Reshaping a nanobody against bacterial thioredoxin

The target is a bacterial thioredoxin, a small protein that reduces disulfide bonds using a pair of cysteines.

Target sequence: MVHHDKGIAEVTGSDFDQVVLASKVPVLVDFWAEWCGPCRMVHPILEQIAGKYEGKVLVAKVDVDGSGNHQLAKKYGVRSIPALFLIKDGQVVDEWVGYDDNMGETLAAAIEKAIAEK

Starting nanobody sequence: QVQLQESGGGLVQAGGSLRLSCAASGSISDIDKFGWYRQAPGKEREQVAGIFLMDFTYYADSVKGRFTISRDNDTVYLQMNSLKPEDTAVYYCAASRKSHYGFSFEPPYWGQGTQVTVSS

Predicted complex (target, then binder):
């Protein structure tokens, strides 16, 4: 069972395929860790996105410090966190590394594009 | 039982570079997290960069693209390029062992700090 935190799905290496790759809507995935200050700054932005696009986008986070999640992060070539991926129909369509103040606008634009495309 | 010793600080002109080093010693075989923090006068200490399991890094927005953290065995480095007067601070190396969920985000091990001063 996938646990949600304020509209954000908590995903692990064991359920990533079912939750993210098999999703019928685009998925915004955030690779993060508790000890990463910039990662924690991203979370309020993700909460707003999850609310704004409820039912149209799934927002998910993967704690790279969690058991079995390190291998998942490496599979996606993650070297710096936070690392975010927009996945549609099982394929990465956009990616971002690091936090910046305009991130909310940047992510929303990419999500709007992904929702509009078939 | 963990000692962290910083070096490489100093005075540099804006636009210049410095490389900080942090040598870890003592009971360190299970240290898996290192970070650099800085504190400017009158400000709270802030996280600048970190490295986890030698692979994963993170950076404060104010330094990304200019600073690079790296680790070689028991020594952690912070390469600081394109330095600005705003980077002036005491820089601290910090370290942590793998922890249980629910522990404080602050690392338990700290160096004494090294001063970085960037003149305009």

The site takes in the target's active-site segment, E34 to R40, with W35 and C36 in a loop and G37 and P38 in a helix. Around it lie the loop residues V64 and D65, helical H70, the loop from V78 to I81, and a stretch from the strand residue V97 to D101. Numbering is sequential along each chain and follows no antibody scheme. All structures and effects on binding described here come from computation, not experiment.

The starting nanobody meets this site largely through CDR2, with help from CDR1, CDR3 and the framework. Every replacement is in the nanobody, and each trial is made from the current lead and compared with it.

The first trial is F56I, in CDR2, where the phenylalanine lies against the target's H70, A73, V78 and R79. The variant ranks far better and becomes the current lead. Isoleucine keeps H70 and now touches the target's V64 and I81, suggesting that a compact, branched side chain fits this hydrophobic patch better than a ring. Nearby, the nanobody's T57 gains a hydrogen bond to the target's R79 backbone, F52 reaches H70, and D55 trades a salt bridge with target K74 for a hydrogen bond to H70.

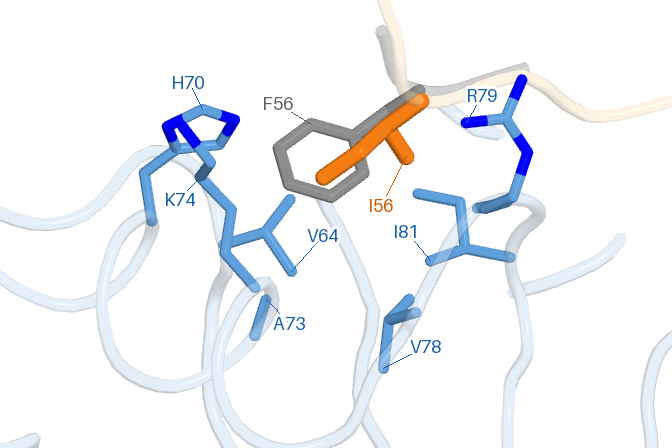
F56I beside target V64, H70, A73, V78, R79 and I81, with the old side chain gray, the new one orange and target residues blue. Each close-up shows one of several predicted models, with close polar atoms joined by dashes; the discussion ignores those that don't recur across predictions.

Trial 2 is D32Y/F52N/Y58A. D32, in CDR1, sits near the like charge of target D65. In CDR2, F52 touches the target's W35, V64, D65 and H70, while Y58 rests on W35, C36 and I81 and hydrogen-bonds to the W35 backbone. The combination ranks worse. Y32 finds no stable partner, N52 stays on W35 and hydrogen-bonds to D65, and A58 keeps the packing without the hydrogen bond. The nanobody's K33 also loses its salt bridge to D65. This trial alone cannot apportion the blame.

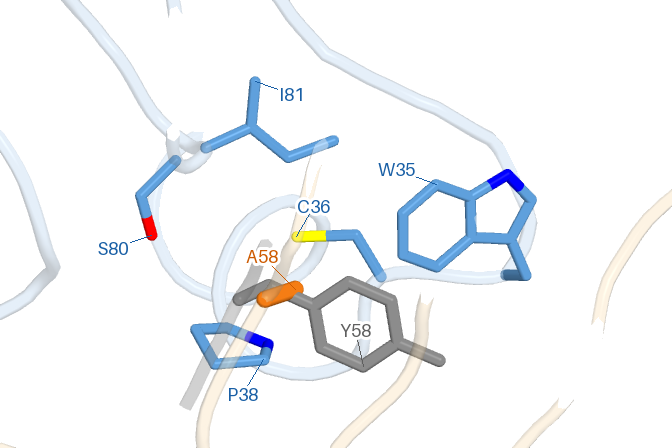
Y58A with target W35, C36, P38, S80 and I81.

Trial 3, D32Y/M54F, changes the aspartate near target D65 along with a CDR2 methionine that has no consistent contact. It is predicted to impair binding severely. The variant cannot be placed on the target with confidence, so there are no new contacts to interpret.

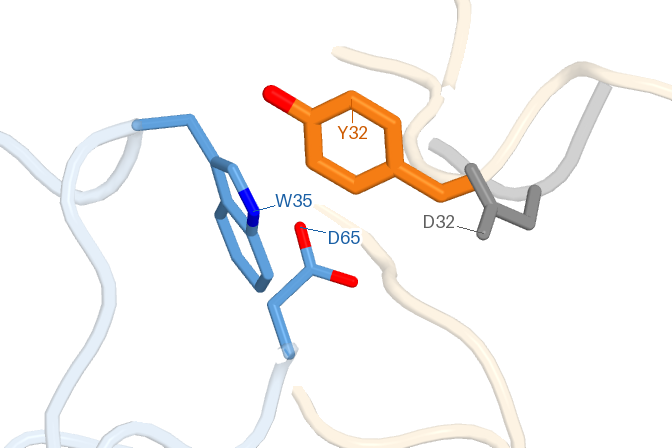
D32Y near target W35 and D65, with the variant superposed on the earlier design's pose.

In trial 4, Y59E replaces a CDR2 tyrosine that only grazes the target's P38 and S80. Predicted binding weakens. The glutamate just brushes P38, and framework K64 loses its hydrogen bond to the target's Y99 backbone. The tyrosine may help position this edge of the nanobody despite touching so little.

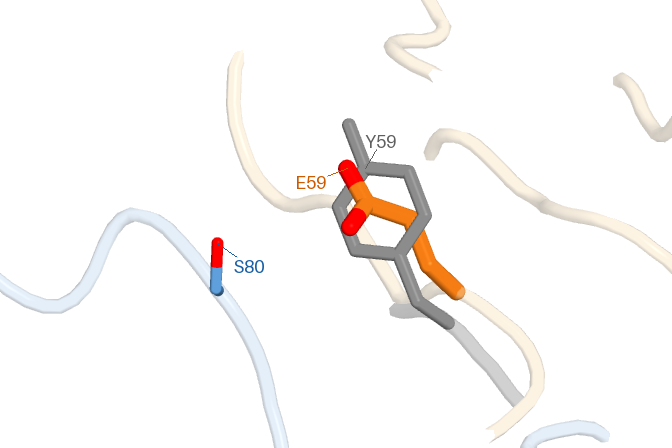
Y59E beside target S80.

Trial 5 tests D32Y alone, removing the negative charge near target D65. It ranks far worse, again without a reliable pose. This replacement is therefore enough to account for trial 3. Relieving a charge repulsion might have been expected to help, and the contacts do not explain the result; perhaps the aspartate supports the shape of CDR1.

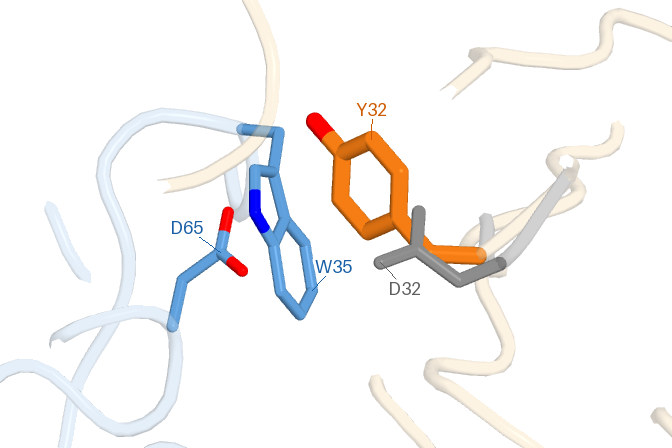
D32Y and target W35 and D65, with the variant overlaid on the earlier design's pose.

Trial 6 is L53N/F105Q. L53, in CDR2, leans on target H70, and F105, in CDR3, on target E34 and R40. The pair is predicted to weaken binding. N53 hardly reaches H70, while Q105 hydrogen-bonds to E34 but leaves R40. The new polar contact apparently does not repay the lost packing, though either replacement could be responsible.

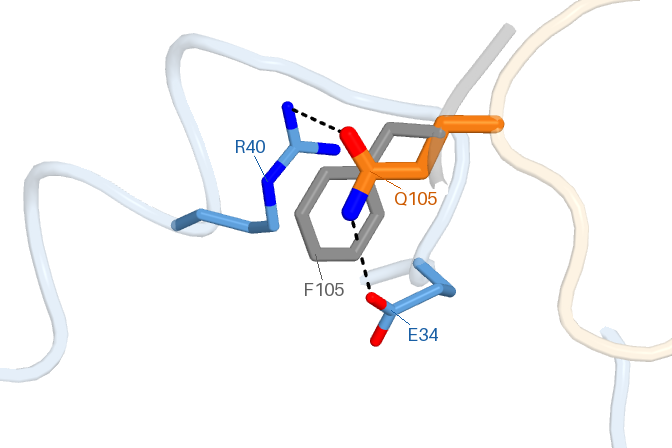
F105Q with target E34 and R40.

Trial 7, D55N/Y59W, alters the aspartate bonded to target H70 and the tyrosine that skims target P38 and S80. This variant ranks worse. The tryptophan settles against the target's S80 and V97, but N55 only brushes R79. The nanobody's F52 and I56 both leave H70, and the T57 backbone loses a hydrogen bond to target S80. The added contact may come at the price of unseating CDR2.

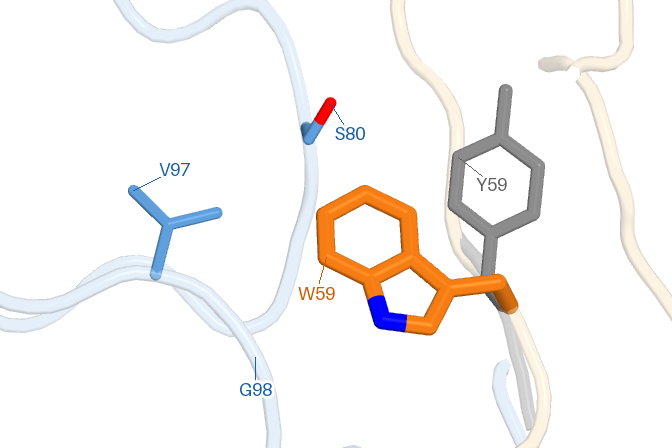
Y59W with target S80, V97 and G98.

Trial 8 is D55E/Y59E/Y101P, changing those same two CDR2 residues plus a CDR3 tyrosine that lies on the target's E34, W35 and D65. The predicted loss of binding is large. E55 forms a salt bridge with target K74, E59 scarcely touches P38, and P101 meets G66, while the nanobody's F105 comes away from E34 and R40. Y59E is already unfavorable alone, and proline may add to the cost by redirecting CDR3.

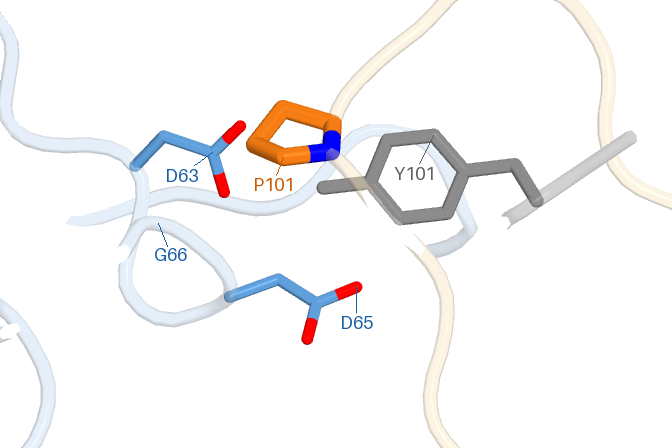
Y101P near target D63, D65 and G66, with the old nanobody superposed on the new pose.

In trial 9, Y58S removes the ring that sits on the target's W35, C36 and I81 and the hydrogen bond to the W35 backbone. The design ranks worse. Serine still touches W35 and C36, but it hydrogen-bonds to the I81 backbone instead of packing against that residue. A small polar group may be a poor match for these largely nonpolar surroundings.

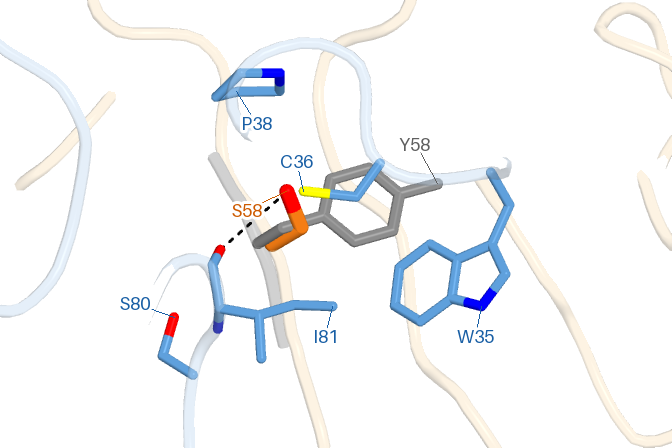
Y58S among target W35, C36, P38, S80 and I81.

Trial 10 is F52N/Y58A, replacing the phenylalanine on target W35, V64, D65 and H70 and the tyrosine on W35, C36 and I81. It is predicted to strengthen binding and becomes the current lead. N52 keeps W35 and hydrogen-bonds to D65, and A58 retains the packing on I81 that serine lacks. The nanobody's M54 takes over from L53 at target H70, D32 no longer sits close to D65, and K33 loses its salt bridge there. Smaller side chains may let CDR2 fit more snugly around W35, though the credit belongs to the pair. Trial 2 differs only by D32Y, which evidently masked the gain.

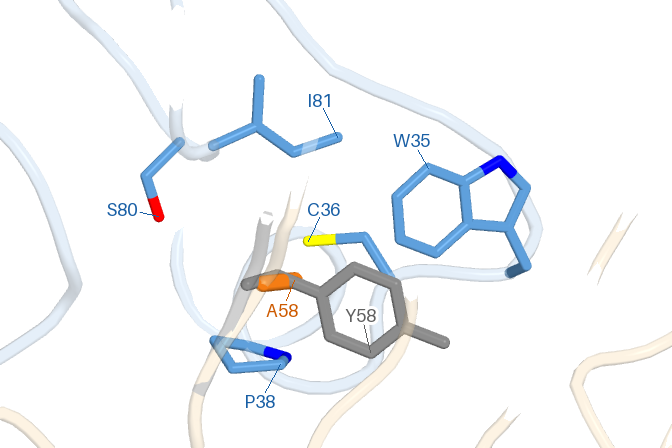
Y58A beside target W35, C36, S80 and I81.

Trial 11, N52S/F105S, changes the asparagine that touches target W35 and bonds to D65, and the phenylalanine now lying on E34, W35 and R40. The ranking is essentially unchanged. S52 keeps W35 without the hydrogen bond, S105 only skims E34, and the nanobody's I56 picks up contact with W35. Neither the bond to D65 nor the CDR3 ring appears essential.

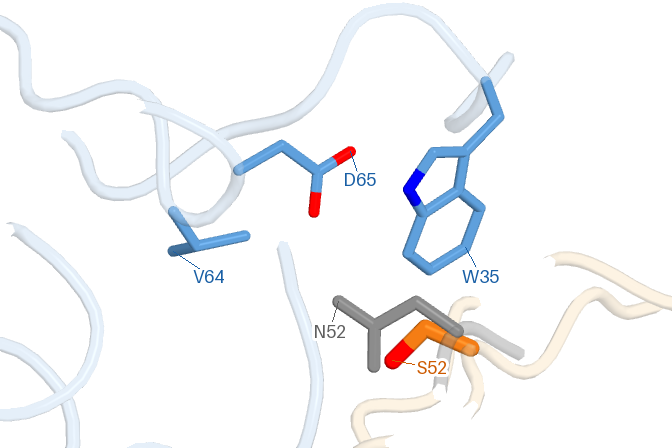
N52S with target W35, V64 and D65.

Trial 12 is N52S/Y101D/F105L, taking the same two positions along with Y101, which in this lead only grazes target E34. Predicted binding stays about level. S52 and I56 again touch target W35, and framework K64 gains a salt bridge with target D100. Neither new CDR3 residue holds a contact, suggesting that this loop contributes little here.

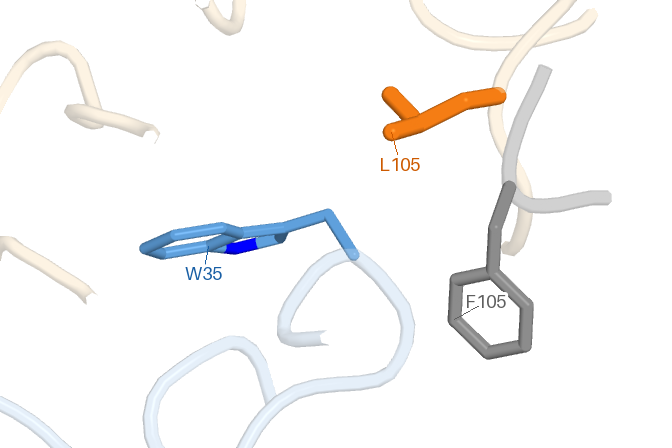
F105L and target W35, with the old nanobody overlaid on the new pose.

Trial 13 makes the single replacement F105I, at the ring that covers target E34, W35 and R40. It ranks about the same. Isoleucine keeps only R40, which is more direct evidence that the aromatic contacts at this position are dispensable in this lead.

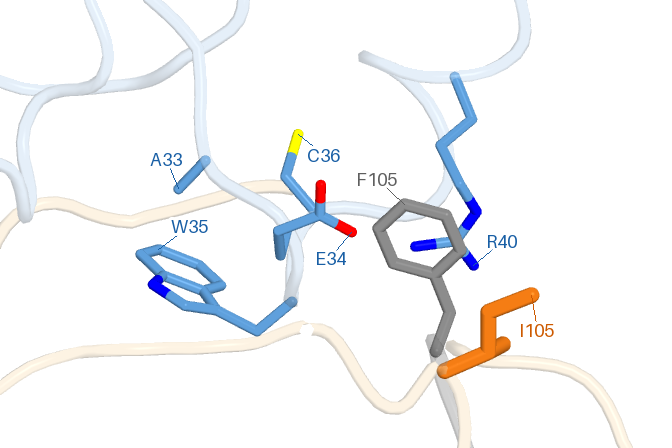
F105I with target E34, W35, C36 and R40.

In trial 14, I56W replaces the isoleucine seated against target V64 and I81. Binding is predicted to be much weaker. Tryptophan spreads over the target's W35, V64, H70 and A73 but misses I81, as the original phenylalanine does. Both rings reach toward H70 and A73, so fitting between V64 and I81 seems to matter more than covering surface.

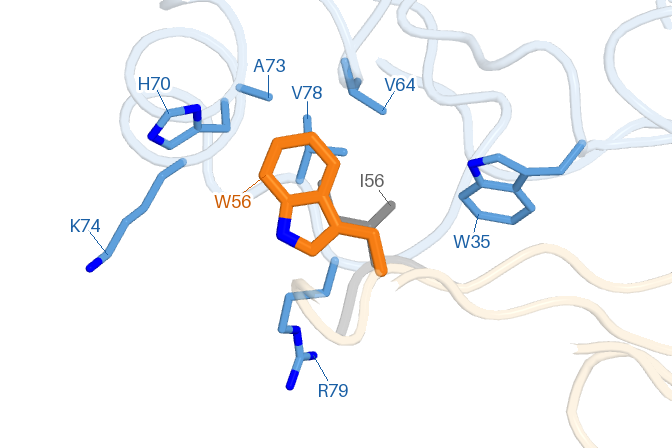
I56W among target W35, V64, H70, A73 and V78.

Trial 15 is K33V/Y101G/F105G. K33, in CDR1, rests on target W35, Y101 brushes E34, and F105 lies on E34, W35 and R40. The variant ranks better and is carried forward as the current lead. Valine keeps the W35 contact, and neither glycine engages the target. No new contact explains the gain. Valine may suit the indole better than a lysine that has lost its salt bridge, or trimming CDR3 may ease the approach, but the replacements are not separated.

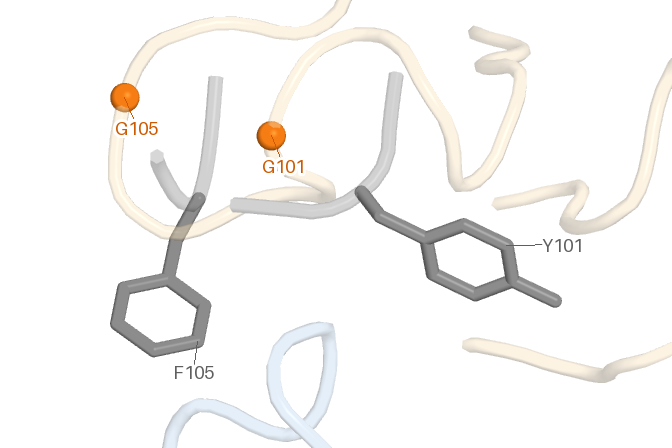
F105G and Y101G, with the old nanobody superposed on the new pose and no target residue close enough to draw.

Trial 16 is I51V/T57P, both in CDR2. I51 only skims target W35, whereas T57 pairs backbone to backbone with target R79 and I81 and makes further hydrogen bonds to R79 and S80. The replacements are predicted to impair binding. V51 behaves much like isoleucine. P57 keeps the backbone bond to I81 but merely packs against R79 and S80. Proline has neither a backbone NH nor a hydroxyl, making it the likelier cause.

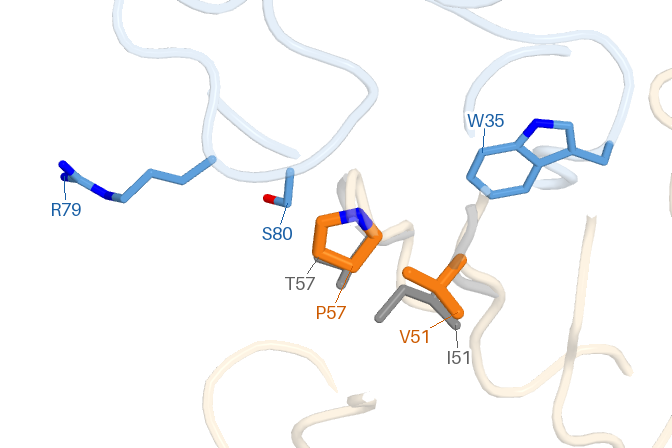
T57P and I51V with target W35, R79 and S80.

Trial 17, D55G, removes a side chain that by now only brushes target R79. The ranking hardly moves. Glycine makes the same glancing contact, consistent with the aspartate doing little in this lead.

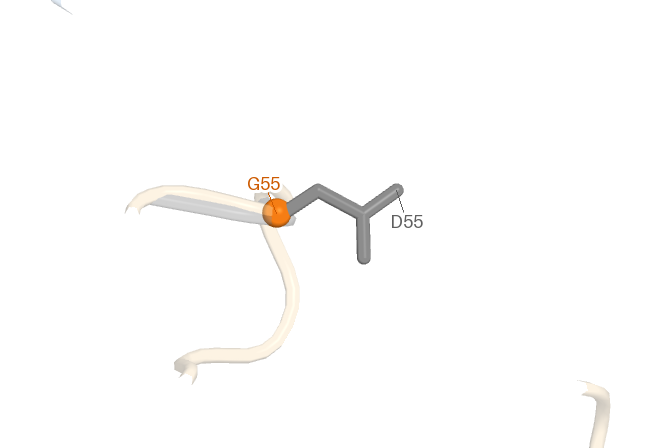
D55G, with no target residue near enough to be shown.

Trial 18 is M54F/F103R. M54 lies against target H70, and F103, in CDR3, lightly touches target E34 and R40. There is no appreciable change in predicted binding. Phenylalanine takes the methionine's place on H70, and arginine remains peripheral, forming no salt bridge with E34. Both positions seem tolerant.

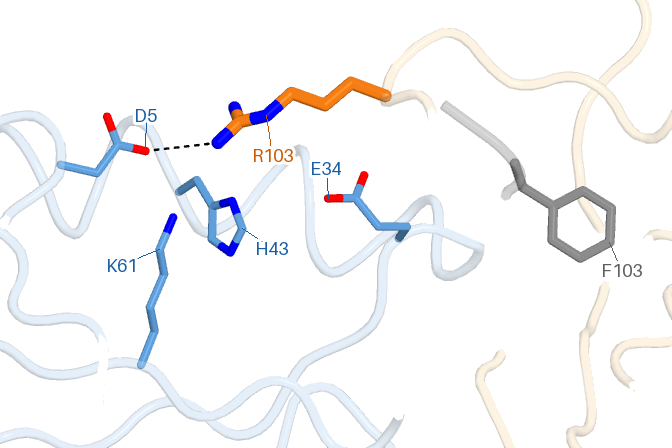
F103R with target D5, E34, H43 and K61, the old nanobody overlaid on the new pose.

Trial 19 is N52E/I56L/F103L. N52 touches target W35 and bonds to D65, I56 sits on V64 and I81, and F103 skims E34 and R40. The design ranks worse. E52 keeps W35 but loses the hydrogen bond, L56 adds target W35 and V78 to S80 to its contacts, and L103 has no stable partner. New salt bridges, from nanobody K64 to target D100 and nanobody K98 to target D65, do not compensate. Since serine at 52 loses the same hydrogen bond without evident cost, an acid near D65 or the altered shape at 56 is the more plausible problem.

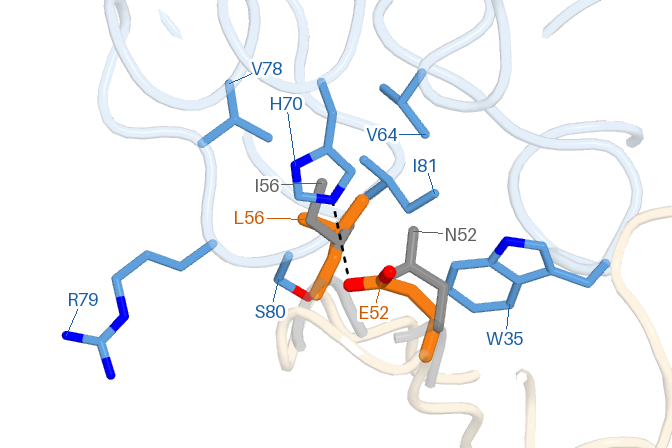
I56L and N52E with target W35, V64, H70, V78, R79, S80 and I81.

The best design is the one from trial 15, carrying K33V/F52N/F56I/Y58A/Y101G/F105G. It ranks far better than the starting nanobody, and its interface is predicted with confidence.

Final sequence: QVQLQESGGGLVQAGGSLRLSCAASGSISDIDVFGWYRQAPGKEREQVAGINLMDITAYADSVKGRFTISRDNDTVYLQMNSLKPEDTAVYYCAASRKSHGGFSGEPPYWGQGTQVTVSS

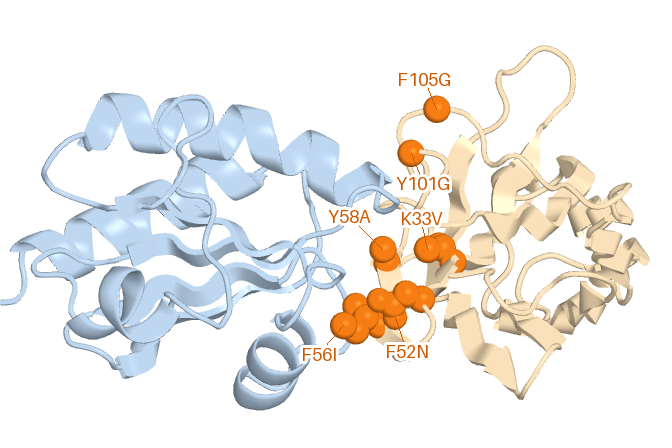
The final complex, with the target pale blue, the nanobody pale orange and side chains that differ from the start shown as orange spheres.

For this target, the predictions favor a compact CDR2 fitted against W35 and the R79 to I81 loop. The clearest preference is for isoleucine at nanobody position 56, against target V64 and I81. Threonine at 57 supplies the backbone and side-chain hydrogen bonds to that loop. Alanine at 58 is favored together with a small polar residue at 52, and these join V33 around target W35. Methionine or phenylalanine at 54 can cover target H70. The framework contacts persist throughout the run's starting and final designs, though they are never varied: Q47 bonds to the target backbone at W35 and G37, K64 bonds to the backbone at Y99, and D61 rests on Y99 and D100. CDR3 positions 101 and 105 need no side chain in the final design.

The predictions argue against aromatic rings at 56, tyrosine at 32, serine at 58 and glutamate at 59. Proline at 57 and glutamate at 52 are also suspect, although each appears only alongside other replacements. Extra contacts and new salt bridges do not reliably help, and the designs that rank best are those in which modest side chains fit closely around the target's W35, V64 and I81.